The surface this nanobody covered was made of helices and neighbouring loops, with hydrophobic side chains lying among acidic residues and serines. It belonged to our target, the phosphohistidine phosphatase SixA from Geovibrionaceae.

Here was the target's sequence: MEKTGGKSLFNVRINQVNVMRQYFIRHAHAQERHEWEEDDMLRPLTAEGKRRMELAARRYFSMYPAPYHVVTSEAVRAMQTAEIVCGVTKGELVREPLLNPGADIACWLEAVKKLPGNTTTAFVGHEPDMTDFLSFYMAGSSMEIVLKKGSICHLENRHLVNLVQQKLLTD

And here was the nanobody we started with: EVQLVESGGGLVQAGESLRLSCAASGSLSNVLAVGWYRQPPGKQREGVAAITKSGTTVYAESVKGRFAISKANAKNTVYLQMNSLRPEDTAVYYCKVFGRRYDYWGQGTQVTVSS

I'll number residues sequentially along each chain, without an antibody numbering scheme. Every structure was computed, and each substitution's effect was inferred from the predicted interface, with nothing measured.

At the start, the binder's CDR1 lay against target D132, its CDR2 met D104 and A106, and its CDR3 stretched from the target's helices to the loop running from G140 to E144. Each candidate was built on the best design so far, which I'll call the working design.

We began with R100K in CDR3, and the modelled interaction got weaker. Arginine had formed a salt bridge with target D132; with lysine, the binder could not be placed reliably. Both are positive, so arginine's longer reach or broad guanidinium group may have mattered beyond its charge. R100 stayed.

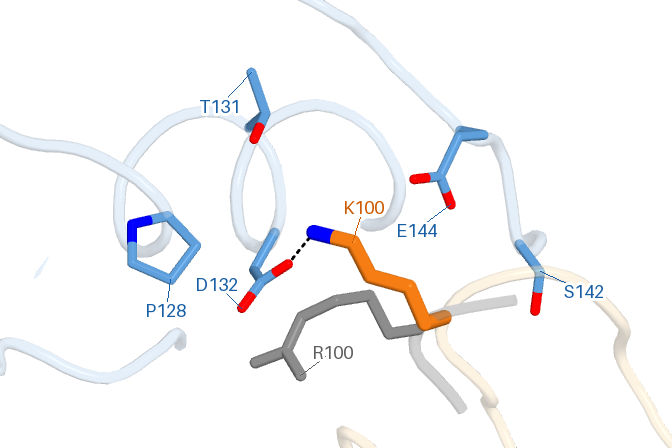
R100K, with the old side chain in gray, the new one in orange, and target residues including P128, D132 and E144 in blue. Here and below, any dashes link polar atoms that lie close in one sampled model; the discussion ignores those that don't recur across predictions.

Next door, R101I sent computed binding down sharply. Arginine had rested against target E144 and made a salt bridge to it. Isoleucine offers a carboxylate neither charge nor a hydrogen bond, a plausible reason for the loss, although the new pose was too uncertain to interpret. We kept the starting design.

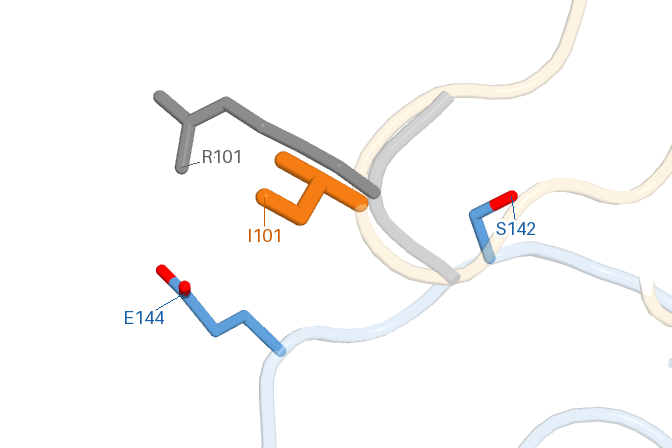
The R101I substitution beside target S142 and E144.

Then came F98H together with R100I, a pair predicted to impair binding severely. The binder's F98 had lain against target I105, S135, F136 and the loop from G140 to S142, while R100 had paired with D132. The candidate put a more polar ring at one site and removed the charge at the other, and no dependable pose emerged. Either change could have been responsible, and both were dropped.

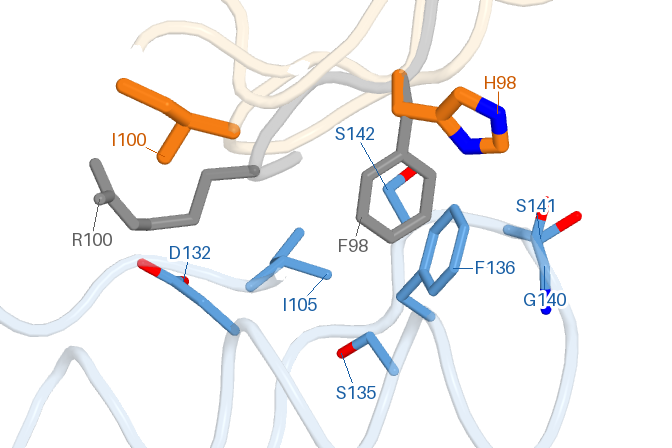
F98H and R100I laid onto the earlier design's pose, near target I105, D132, F136 and S141.

In CDR2, V58I was expected to enhance affinity. Valine had made no consistent contact with the target, whereas isoleucine reached L109 on a target helix. One extra carbon apparently closed a gap between hydrophobic side chains. This candidate became the working design.

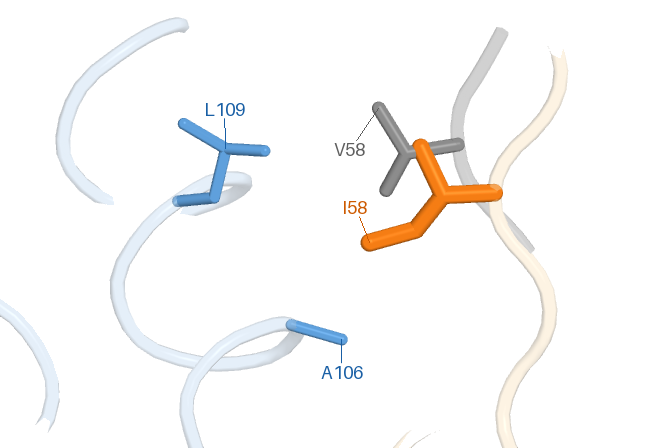
V58I shown with target A106 and L109.

With R100T, the modelled interaction became much weaker. Threonine is short and neutral, so it could not reproduce arginine's salt bridge to target D132, and the prediction gave no trustworthy placement. Taken with the lysine result, that suggested a need for both the charge and the shape of arginine. We retained R100.

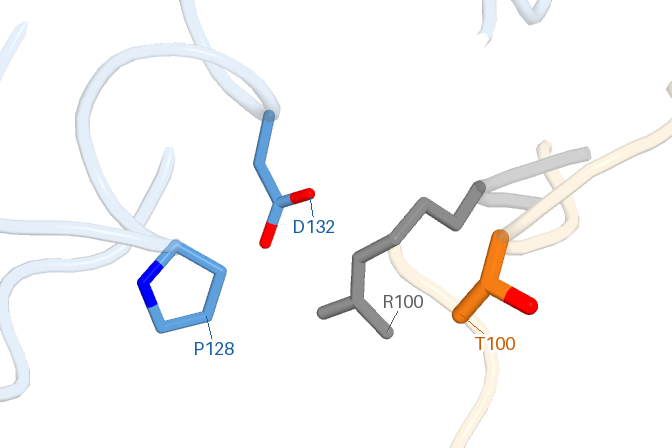
R100T superimposed on the earlier design's pose, with target P128 and D132.

The substitution R101H raised computed binding. Arginine's salt bridge to target E144 gave way to a histidine that lay against E144, hydrogen bonded to it, and made a backbone hydrogen bond to target S142. The pose shifted, and binder D103 lost some of its hydrogen bonding to S142. So the salt bridge seemed dispensable if the side chain could still offer a polar partner, which isoleucine could not. H101 was carried forward.

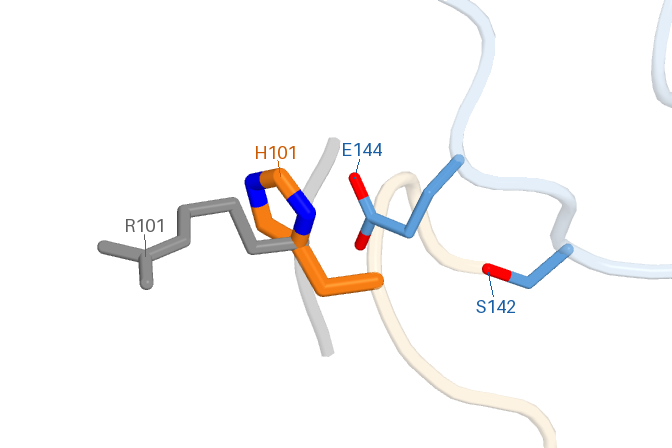
R101H next to target S142 and E144.

Back in CDR2, I58F was predicted to reduce affinity. In the working design, isoleucine now touched both L109 and F136 of the target. Phenylalanine met A106 instead, and the binder moved. I'd infer a size preference: valine fell short, isoleucine fitted, and the ring was too bulky for the same spot. I58 remained.

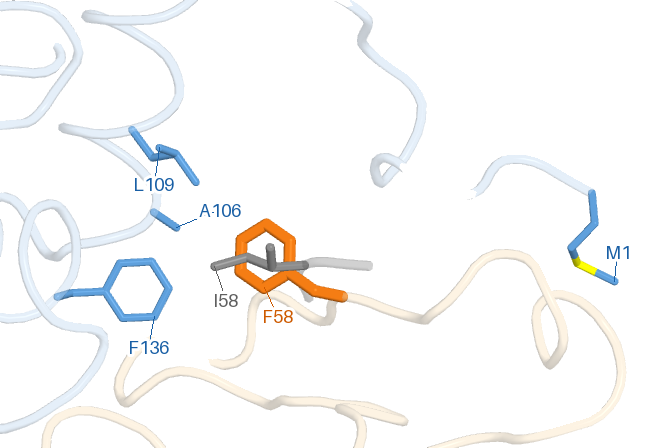
I58F among target residues including A106, L109 and F136.

The next candidate combined A33L in CDR1 with F98L in CDR3, and the modelled interaction got stronger. Alanine had lacked a steady contact, but L33 reached target I105 and F136. L98 covered less than phenylalanine had, touching target F136, S141 and S142.

The pose also adjusted. Binder T52 settled against target D104 and A106, and binder I58 against A106, while H101 gave up its packing against target E144 and its backbone hydrogen bond to S142. Growing one side chain while shrinking another may have improved the hydrophobic fit, but we couldn't credit either alone. Both entered the working design.

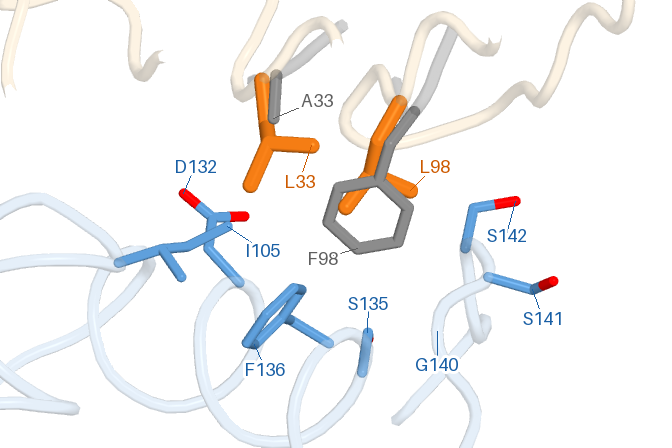
A33L and F98L with target residues including I105, F136, S141 and S142.

When we tried L33N, computed binding fell steeply. Leucine had nestled against target I105 and F136, and asparagine only grazed them. The pose changed, and binder T52 stopped packing against target D104. Asparagine is close to leucine in size, so the likely problem was a polar amide facing a greasy surface. We held on to L33.

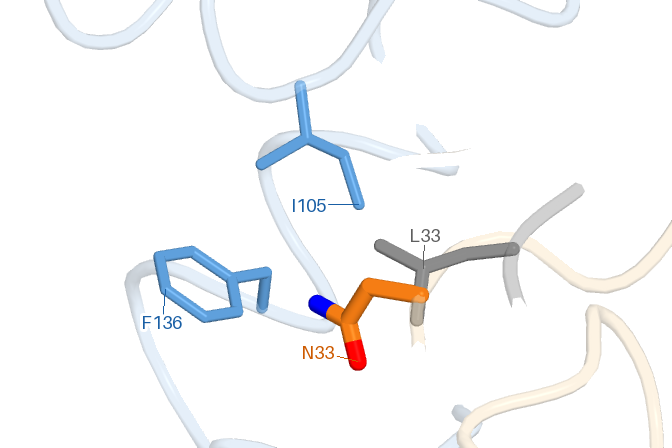
L33N facing target I105 and F136.

L98M was predicted to improve binding. Methionine kept leucine's contacts with target F136 and S141, and exchanged S142 for S135 on the helix. Its longer, unbranched chain may have followed the junction of helix and loop more closely, without the rigid bulk of a ring. M98 joined the working design.

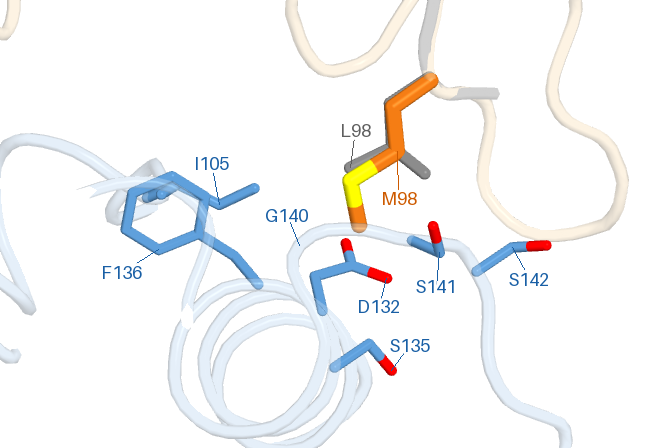
L98M, with the old binder laid onto the new pose, near target S135, F136, S141 and S142.

The same exchange in CDR1, L33M, left computed binding essentially unchanged. Methionine lay against target I105 and F136 just as leucine had, although binder I58 lost touch with target A106. Either hydrophobic side chain appeared to serve here, and with no clear gain, leucine stayed.

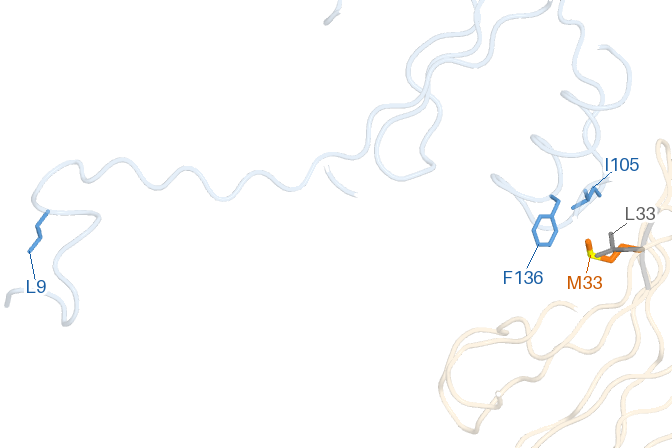
L33M alongside target L9, I105 and F136.

Together, L32T in CDR1 and G99A in CDR3 were expected to reduce affinity greatly. Threonine kept leucine's contact with target D132 and added I105. Alanine made a backbone hydrogen bond to target S142, which glycine had only brushed. Elsewhere, binder Y37 met target F10 and binder D103 gained a hydrogen bond to S141, while binder T52 and I58 lost their contacts with A106 and L109, respectively. Those CDR2 losses may have mattered, but the contacts didn't explain so large a drop or single out either substitution. Neither was kept.

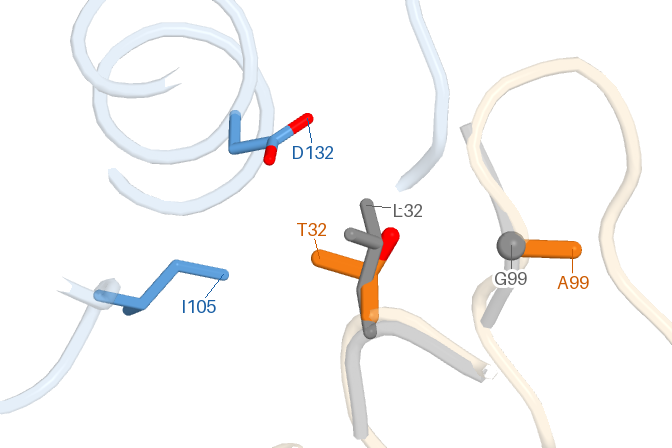
L32T and G99A, shown with target I105 and D132.

At the base of CDR3, K96T weakened the modelled interaction a great deal. Lysine had hydrogen bonded to the backbone of target G140 and to S141. With threonine, the binder's position became uncertain. Its hydroxyl can form hydrogen bonds too, but on so short a side chain it probably couldn't reach that loop. K96 was retained.

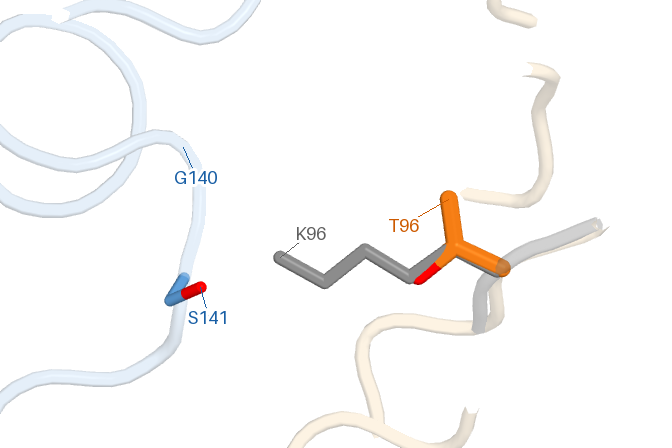
K96T placed on the earlier design's pose, beside target G140 and S141.

H101R restored the original arginine, and computed binding went down. Histidine had hydrogen bonded to target E144; arginine now merely rested against it, without recovering the starting salt bridge. Binder D103 gained a hydrogen bond to target S141, evidently too little to compensate. This agreed with the earlier exchange, suggesting that a well-placed hydrogen bond counted for more here than positive charge. Histidine stayed.

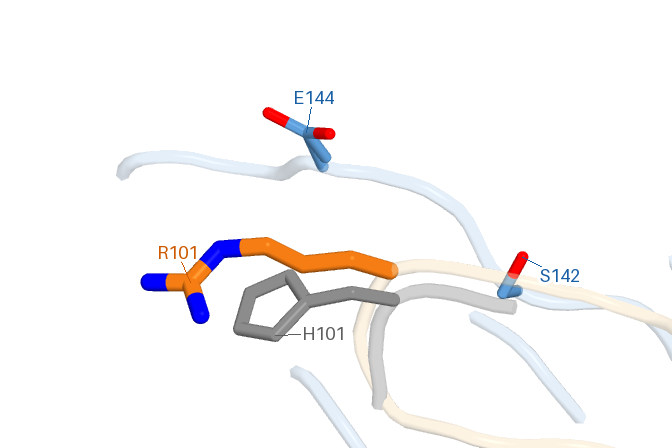
H101R in the neighbourhood of target S142 and E144.

G99L made no appreciable difference to predicted binding. Leucine, like glycine, only skimmed target S142, so the added bulk seemed to find nothing to engage. Binder S54 gained a backbone hydrogen bond to target D104, and binder D103 a hydrogen bond to S141, without any net benefit. The working design kept G99.

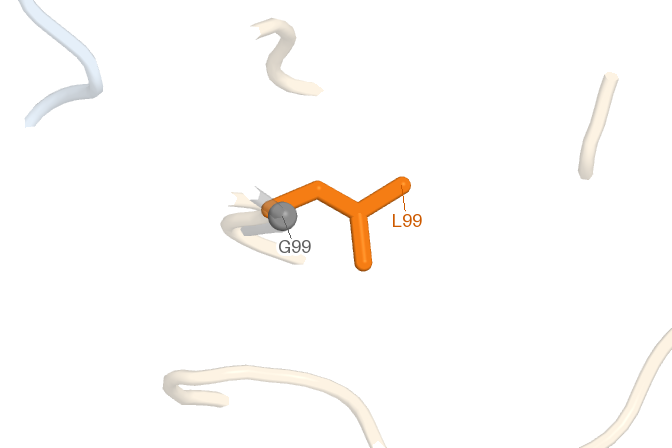
G99L, with no target residue near enough to be drawn.

In CDR2, T56N strengthened the modelled interaction. Threonine had leaned on target A106, whereas asparagine lay against target D104 and hydrogen bonded to it. Binder S54 lost its own hydrogen bond to D104 in the exchange. Asparagine's amide reaches farther than threonine's hydroxyl and may have been a better-placed donor for that carboxylate. N56 was kept.

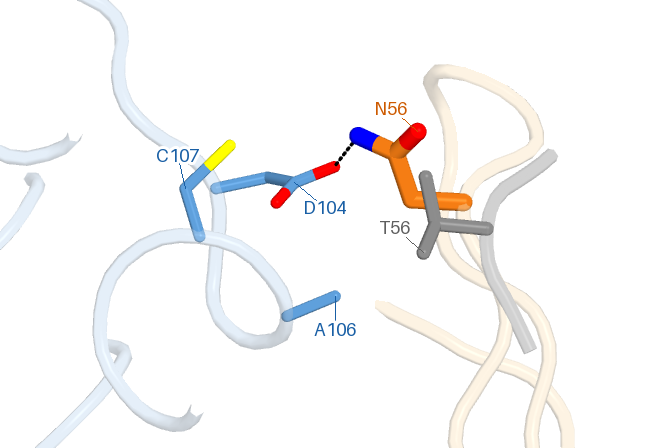
T56N close to target D104, A106 and C107.

That gave us the best design of the run, carrying A33L, T56N, V58I, F98M and R101H, with predicted binding far stronger than at the start and a confidently modelled interface.

Its sequence was: EVQLVESGGGLVQAGESLRLSCAASGSLSNVLLVGWYRQPPGKQREGVAAITKSGNTIYAESVKGRFAISKANAKNTVYLQMNSLRPEDTAVYYCKVMGRHYDYWGQGTQVTVSS

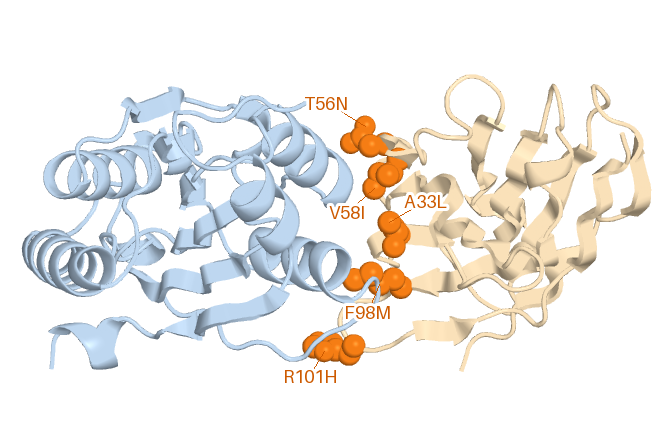
The whole final complex, with the target in pale blue, the binder in pale orange, and side chains that differ from the start as orange spheres.

So what did this target want from a binder? Over the target's hydrophobic patch of I105, A106, L109 and F136, the predictions favored medium-sized nonpolar side chains: leucine or methionine at binder position 33, isoleucine at 58 and methionine at 98. Binder L32 also lay against target I105 and D132, though it was never changed alone.

Around that patch, they favored polar partners with suitable reach. The binder's R100 made a salt bridge to target D132, its H101 hydrogen bonded to E144, and its N56 joined T52 in bonding to target D104. Along the target loop, binder K96 held G140 and S141, while binder D103, which was never varied, hydrogen bonded to S142.

The predictions argued against a polar amide at binder position 33, a bulky ring at 58, a short side chain at 96 and a purely hydrophobic one at 101, and against making L32T and G99A together. And opposite the target's acids, they asked for more than a positive charge: arginine was favored over lysine at 100, and histidine over arginine at 101.